# Reshaping a minibinder against RecX

The target was the regulatory protein RecX from Bdellovibrionales, a member of a family known for modulating the recombinase RecA. Its site was a mostly helical surface, where lysines and arginines lay beside aromatic and other nonpolar side chains.

Target sequence: MSIKKRVMDYLAKRDHSEKELKLKLSRLRSWENKKQPLYSKEEIEAVLLWAKTNKWLVAETALAERWSQALDRKKKGIHFINAYLNQKGLPPVKKNEDVELEKAIELLKRKIGQRSVDLSLKIKLKRFLLSRGFDSNTIKKAVSTLT

Starting binder, 65 residues: MEREDDRKAIYLLLYLLFMLLTIDDDDDDDDDDEDAAEFFFLLFSNGDNDASFDYMLEFVEELLQ

Computed backbone of the complex, before any changes:
Amino acid sequence: MSIKKRVMDYLAKRDHSEKELKLKLSRLRSWENKKQPLYSKEEIEAVLLWAKTNKWLVAETALAERWSQALDRKKKGIHFINAYLNQKGLPPVKKNEDVELEKAIELLKRKIGQRSVDLSLKIKLKRFLLSRGFDSNTIKKAVSTLT
Amino acid sequence: MEREDDRKAIYLLLYLLFMLLTIDDDDDDDDDDEDAAEFFFLLFSNGDNDASFDYMLEFVEELLQ
Repeated sequence: MSIKKRVMDYLAKRDHSEKELKLKLSRLRSWENKKQPLYSKEEIEAVLLWAKTNKWLVAETALAERWSQALDRKKKGIHFINAYLNQKGLPPVKKNEDVELEKAIELLKRKIGQRSVDLSLKIKLKRFLLSRGFDSNTIKKAVSTLT
Repeated sequence: MEREDDRKAIYLLLYLLFMLLTIDDDDDDDDDDEDAAEFFFLLFSNGDNDASFDYMLEFVEELLQ
């Protein structure tokens, strides 16, 4: 299969970052010899330049914003979001403090349920928000709403 | 050289993170554990990224308070 057709097949399913495409193409192996890459480094670089030049790739900032919005809906904190974007080879997004606080408070309400909030639970809740990628200021503000 | 020291620091942070997650064992919400593990592996895979490393350091500092 031609490398261009394979790239277009990937993009027909969803948008990809340039780094995602590079990794997917680099991992493909020949059916006849699974130790041999299917495409050379030069072929991969050429097809990515072709896709970029012909505007088949979504702008990196637009793609980063789309991913950020999806991760916001999953209640991920800004540090999770920007680590995820970096793994995809995309630029970080700016923190919206109000959205961060809203996400954190919603997570705390779900986590607490009907329990009374004492000091022991507050410590566990701070650790919980840390594990979801929220920064210290957002965690402090969110937990303070419980008193 | 420098990687050996960085690996030791990352290993310690990973160990402390796992201890933190296991301390919250009275919570039976398995989705929360999977989300924490996802973030942990995301930070680990970005070990050469300064922002991810700085967040891990803040994580450890918050635990030590």

All the structures and binding effects described here were calculated, and none was measured.

The binder initially met the target through its second and third helices and nearby loops. Each round made one or more replacements in the incumbent, the best binder up to that point, and was judged against it.

## Round 1: methionine 19 to valine

Predicted affinity stayed about level. This position in the binder's first helix had no lasting contact with the target as either methionine or the shorter, branched valine, so the starting design remained the incumbent.

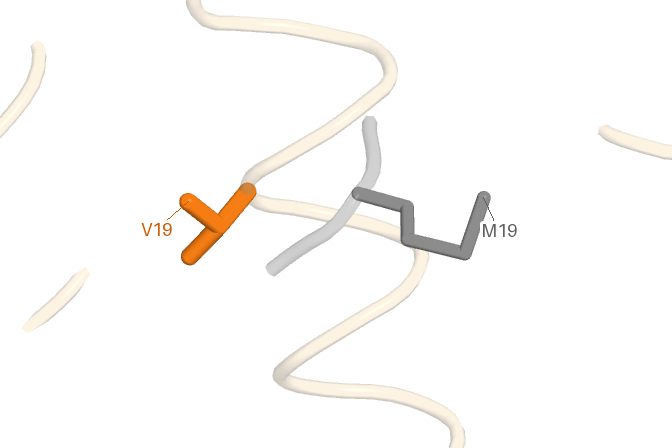
Methionine 19 to valine, with the old binder overlaid on the new pose and no target residue near enough to draw; close-ups show old side chains gray, new ones orange and target residues blue. These views use one predicted model apiece and draw its polar contacts as dashes; the discussion ignores those that don't recur across predictions.

## Round 2: aspartate 35 to alanine, glutamate 58 to arginine

Computed binding hardly moved, and the pair was not kept. In the second helix, Asp35 had formed salt bridges with the target's Lys76 and Arg132; uncharged alanine retained only packing against Arg132. Position 58 stayed peripheral. A new backbone hydrogen bond between binder Asp32 and target Arg132 may have offset the loss.

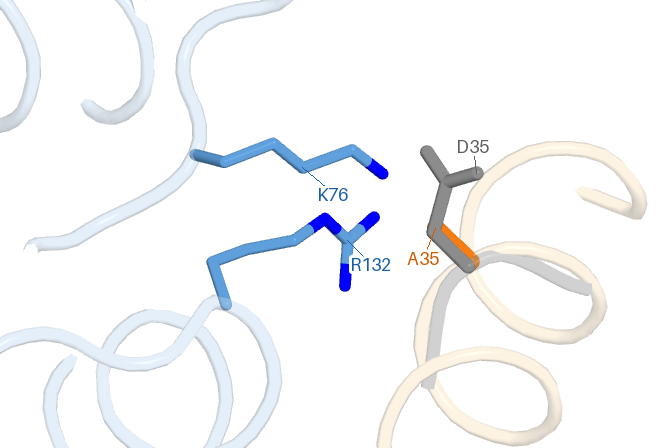
Aspartate 35 to alanine, beside target Lys76 and Arg132.

## Round 3: leucine 20 to glutamate, aspartate 35 to tryptophan, glutamate 38 to methionine

The predicted effect was negative, and no reliable complex emerged. Binder Asp35 and Glu38 had both paired with target Lys76, whereas Leu20 had no regular target partner. Removing both acids may have left that lysine uncompensated, though tryptophan's bulk or the new charge in the first helix could also have mattered.

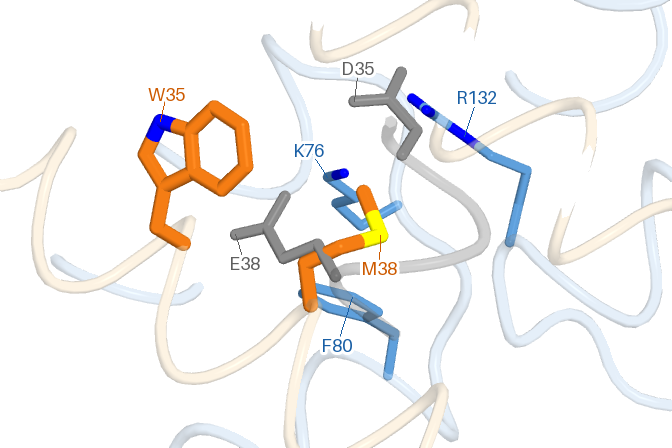
Aspartate 35 to tryptophan and glutamate 38 to methionine, with target Lys76, Phe80 and Arg132.

## Round 4: aspartate 32 to glutamate, phenylalanine 39 to arginine, tyrosine 55 to aspartate

Predicted affinity fell, and the binder's placement became uncertain. Its Phe39 and Tyr55 had both rested against target His79 and Gly133, with Tyr55 also hydrogen-bonding to the backbone of Leu130 and Phe134. Charged groups probably suited this patch poorly. Position 32 stayed acidic, but its longer reach toward target Lys111 and Arg132 could not be judged separately.

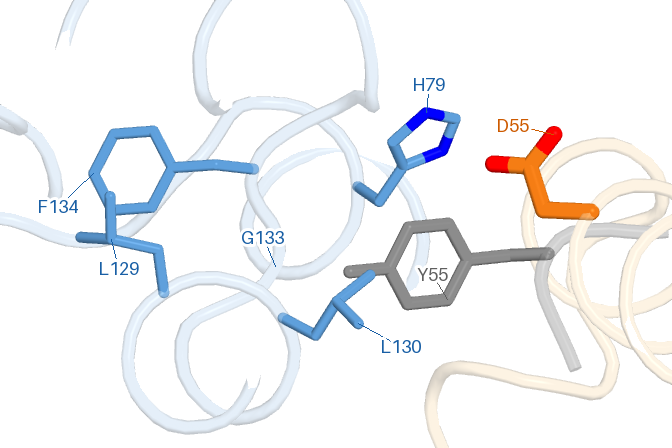
Tyrosine 55 to aspartate, overlaid on the earlier pose near target His79, Leu130, Gly133 and Phe134.

## Round 5: isoleucine 23 to aspartate, asparagine 46 to phenylalanine, leucine 63 to glutamine

This variant was expected to be a weaker binder and could not be positioned with confidence. Binder Asn46 had hydrogen-bonded to target Asn86 and the backbone of Ala83, which a phenylalanine side chain cannot do. Glutamine also made position 63 polar where leucine had leaned on target Arg127. Ile23 had made no consistent contact.

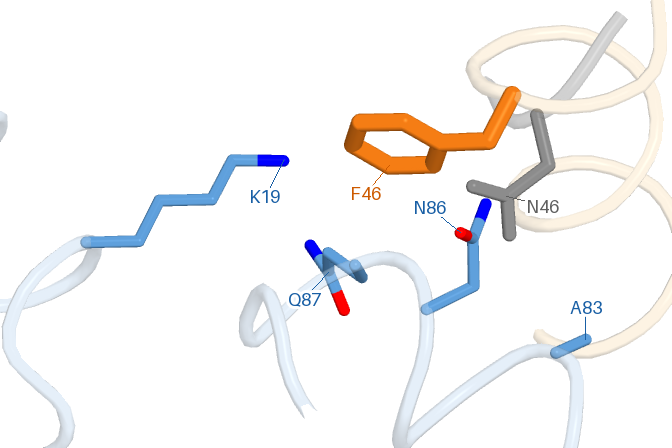
Asparagine 46 to phenylalanine, near target Ala83, Asn86 and Gln87.

## Round 6: isoleucine 23 to aspartate

On its own, this replacement left predicted affinity essentially unchanged and was not adopted. Neither side chain engaged the target steadily from this loop, though binder Asp32 gained a backbone hydrogen bond with target Arg132. The previous setback therefore more likely involved position 46, position 63 or both.

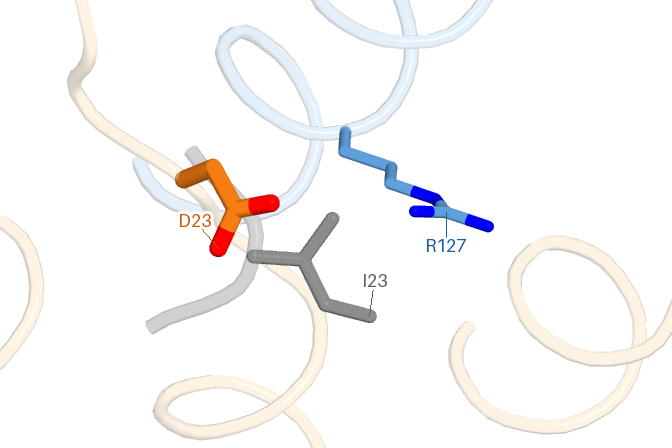
Isoleucine 23 to aspartate, near target Arg127.

## Round 7: phenylalanine 39 to tyrosine

Computed binding went down, leaving no trustworthy pose. The binder's phenylalanine had nestled among target His79, Phe80, Ser131 and Gly133. Tyrosine adds only a hydroxyl, which suggests that this pocket lacked either room or a hydrogen-bonding partner for it.

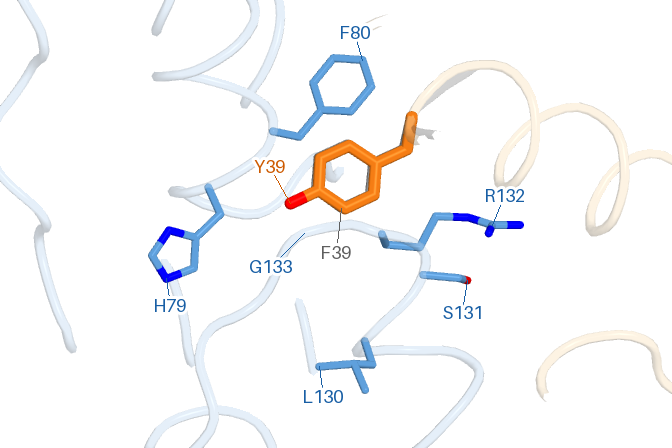
Phenylalanine 39 to tyrosine, amid target His79, Phe80, Ser131 and Gly133.

## Round 8: leucine 42 to alanine

Predicted affinity was lower, and the complex was no longer well defined. From the binder's second helix, Leu42 had covered target Phe80, Ala83, Tyr84 and Gln87. Alanine's methyl group was presumably too small to shield that largely nonpolar surface from water.

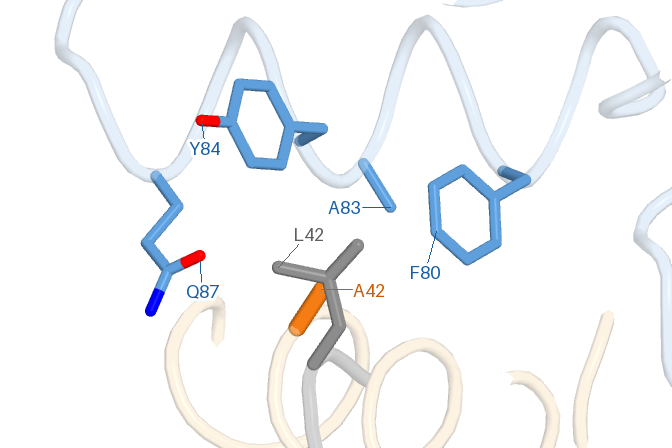
Leucine 42 to alanine, facing target Phe80, Ala83, Tyr84 and Gln87.

## Round 9: phenylalanine 39 to tyrosine, leucine 42 to histidine, leucine 43 to valine

The combination had a negative predicted effect and gave no dependable arrangement. Tyrosine 39 had already been unfavorable alone and might have sufficed. Histidine additionally put a polar ring where leucine had packed against target Phe80 and Tyr84, while binder Leu43 had only grazed target Ala83.

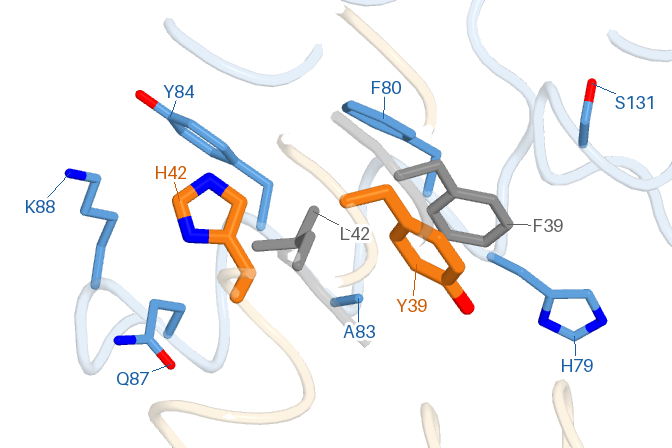
Phenylalanine 39 to tyrosine and leucine 42 to histidine, with target His79, Phe80, Tyr84 and Gln87.

## Round 10: asparagine 49 to serine

The predicted effect was neutral, so the incumbent stood. The shorter serine gave up this binder loop's hydrogen bond to target Asn86, while binder Glu62 picked up packing against target Lys126. The bond appeared dispensable, perhaps because binder Asn46 also served Asn86.

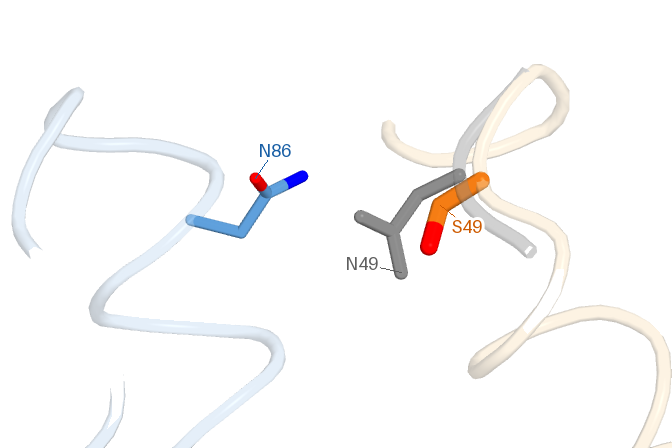
Asparagine 49 to serine, beside target Asn86.

## Round 11: aspartate 29 to tryptophan, aspartate 32 to valine, asparagine 46 to threonine

Predicted affinity dropped, with no convincing bound structure. Valine could not reproduce the salt bridges from binder Asp32 to target Lys111 and Arg132, and threonine may have been too short for the hydrogen bonds of Asn46. Loop residue Asp29 had lacked a stable partner. The cost could not be assigned to any one replacement.

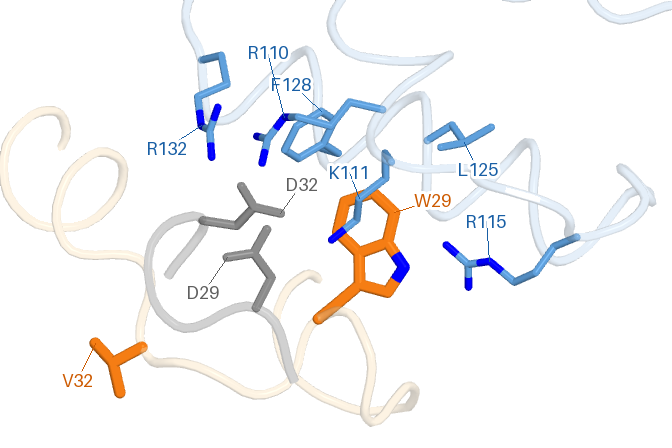
Aspartate 29 to tryptophan and aspartate 32 to valine, overlaid on the earlier pose near target Lys111, Phe128 and Arg132.

## Round 12: aspartate 27 to tyrosine, phenylalanine 39 to valine, serine 45 to threonine

A weaker binder was expected, and its position was unresolved. Binder Asp27 had paired with target Lys111, and Ser45 had hydrogen-bonded to target Gln87. Tyrosine removed the charge, whereas threonine preserved a hydroxyl. Valine 39 was a plausible cause, being too small to fill the space beside target His79 and Phe80, but it was not tested alone.

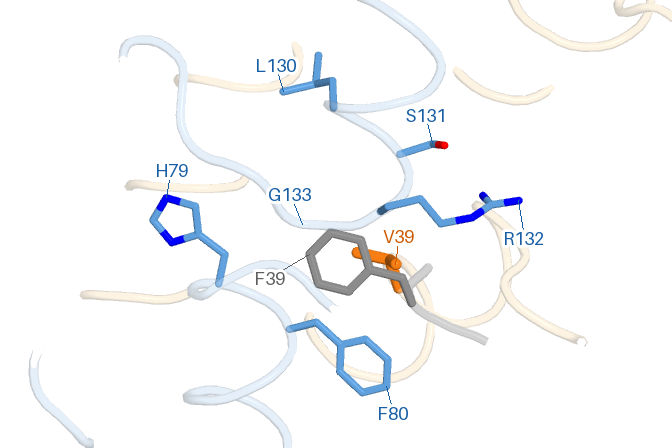
Phenylalanine 39 to valine, among target His79, Phe80, Ser131 and Gly133.

## Round 13: asparagine 46 to glutamate

Computed binding went down, and no credible pose was found. Asparagine's amide can donate a hydrogen bond to a backbone carbonyl such as that of target Ala83; the longer, charged glutamate cannot. A need for donor chemistry at the right distance would also fit the earlier variants carrying phenylalanine or threonine here.

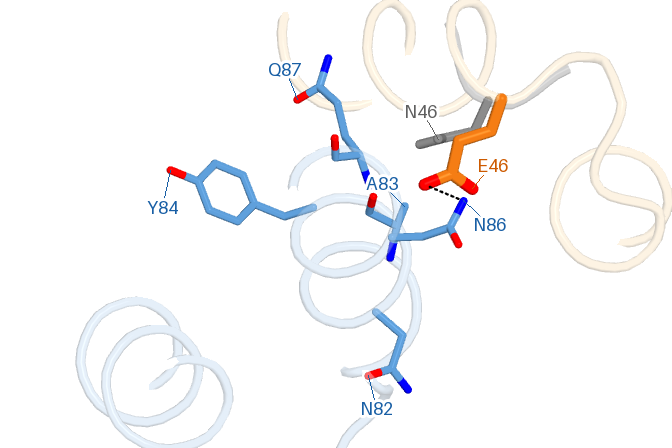
Asparagine 46 to glutamate, near target Ala83, Asn86 and Gln87.

## Round 14: aspartate 27 to tryptophan, glutamate 58 to serine

Predicted affinity was about the same, and neither replacement was retained. Tryptophan traded the salt bridge with target Lys111 for a backbone hydrogen bond and packing against Lys111, Arg115, Leu121, Lys124 and Leu125. Binder Asp28 took over the salt bridge, but Asp32 lost its packing on target Phe128, and Ser58 made no persistent contact. Gains and losses may have cancelled.

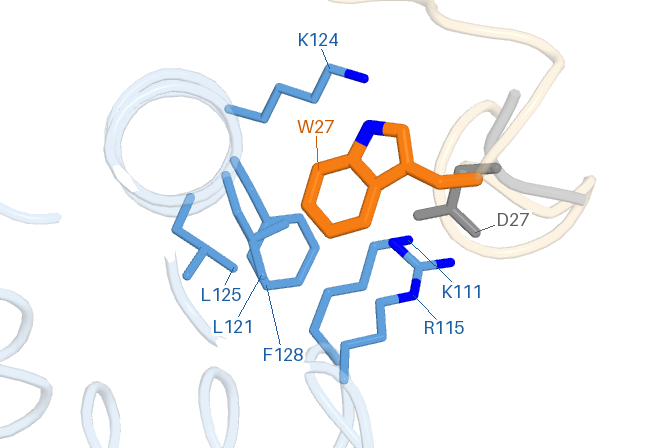
Aspartate 27 to tryptophan, against target Lys111, Arg115, Leu121, Lys124 and Leu125.

## Round 15: aspartate 35 to glutamate, phenylalanine 41 to threonine

Predicted affinity rose, and this pair entered the incumbent. Glu35 kept the same salt bridges to target Lys76 and Arg132, while binder position 41 stayed off the interface. The contacts did not explain the gain. Glutamate's greater reach and helix preference might have helped, as might removing an unused aromatic ring.

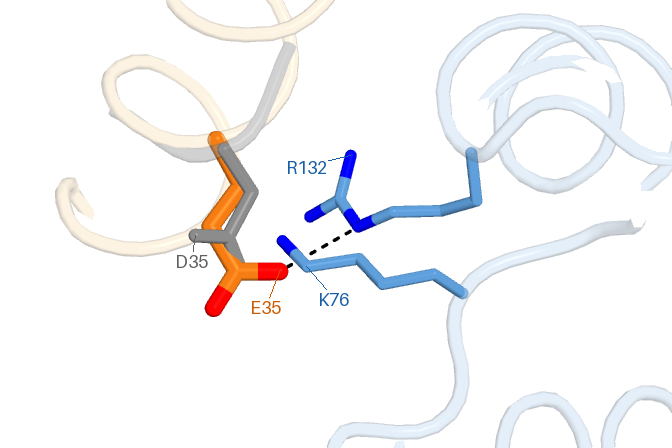
Aspartate 35 to glutamate, with target Lys76 and Arg132.

## Round 16: phenylalanine 59 to alanine

Computed binding went up sharply, making this the new incumbent. In the third helix, Phe59 had pressed against target Leu130 and Ser131; alanine touched only Leu130. Binder Leu63 shifted from target Arg127 to Leu130, and Glu62 lost its packing on Leu130. The large ring had perhaps kept the helix from settling comfortably against the target.

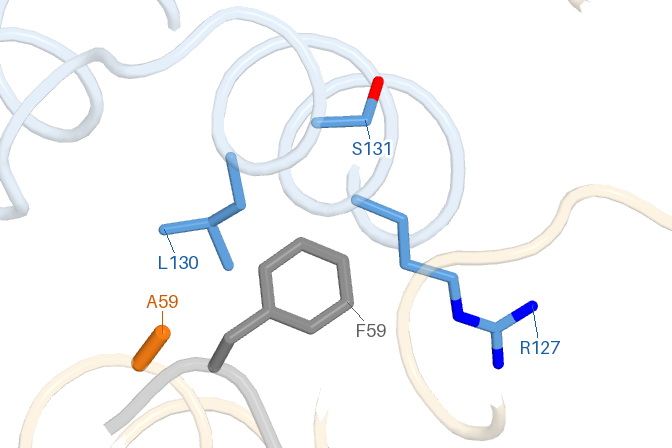
Phenylalanine 59 to alanine, beside target Arg127, Leu130 and Ser131.

## Round 17: methionine 19 to valine, phenylalanine 40 to tyrosine, glutamate 62 to phenylalanine

The predicted effect was positive, and all three were carried forward. Binder Glu62 had merely brushed target Ser136, but phenylalanine packed against Lys126, Leu130, Ser136, Ile139 and Lys140. Nonpolar residues and the hydrocarbon stems of lysines suit such a ring, making it the likeliest contributor, though it was never isolated. Binder Tyr40 only skimmed target Ser131, Val19 stayed clear, and Leu42 lost its packing on target Ala83.

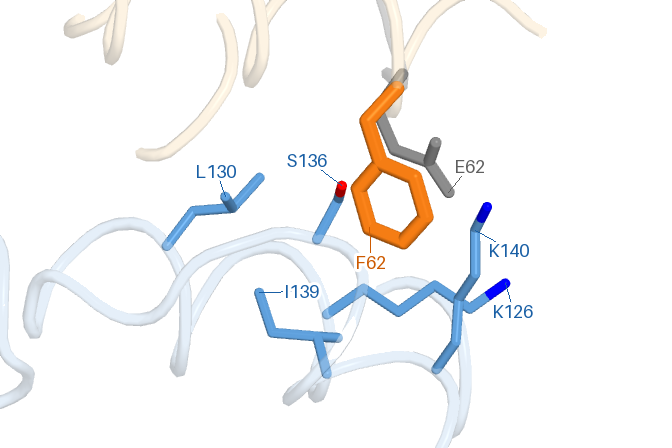
Glutamate 62 to phenylalanine, among target Lys126, Leu130, Ser136, Ile139 and Lys140.

## Round 18: aspartate 24 to phenylalanine, serine 52 to asparagine

Predicted affinity fell, and the incumbent stayed. Binder loop position 24 exchanged a glancing contact with target Lys124 for one with Lys111, and position 52 remained marginal beside target Ala83. Binder Leu42 even regained packing on Ala83, so the contacts offered no clear explanation. Losing an acid near lysines may have contributed.

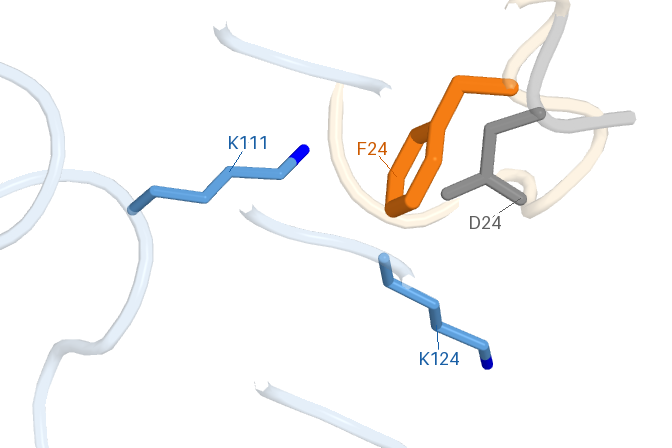
Aspartate 24 to phenylalanine, near target Lys111 and Lys124.

## What this target wants from a binder

The best design came from round 17. It carried Val19, Glu35, Tyr40, Thr41, Ala59 and Phe62, had a confidently modelled interface, and was expected to be a much stronger binder than the starting design.

Final sequence: MEREDDRKAIYLLLYLLFVLLTIDDDDDDDDDDEEAAEFYTLLFSNGDNDASFDYMLEAVEFLLQ

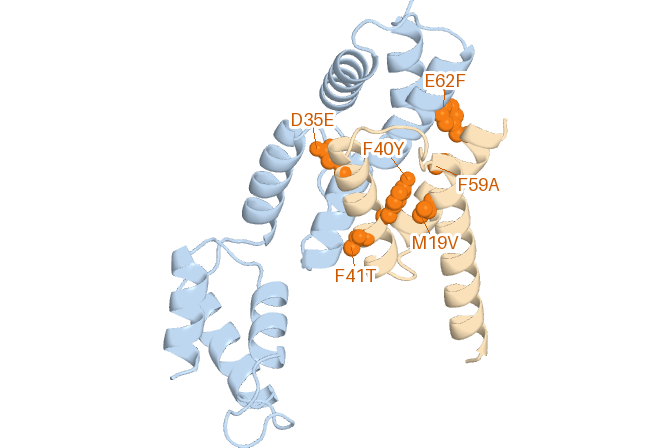
The final complex, with the target pale blue, the binder pale orange and side chains differing from the start as orange spheres.

On the binder's second helix, the predictions favored phenylalanine at 39 and leucine at 42 over target Phe80 and its neighbors, with asparagine at 46 bonding to Ala83 and Asn86. Replacements to avoid, each unfavorable alone, were tyrosine at 39, alanine at 42 and glutamate at 46.

Acids at binder positions 26, 27, 32, 35 and 38 met the target's Lys76, Lys111, Lys124 and Arg132. Some of their salt bridges seemed expendable, but both variants that removed two of the binder's acids at once lowered predicted affinity, albeit alongside another replacement.

On the third helix, the favored arrangement surrounded target Leu130 with binder Tyr55, which also bonded to the target's backbone, a small residue at 59, an aromatic ring at 62 and leucine at 63. Bulk at 59 was best avoided: the largest predicted gain came from trimming it away.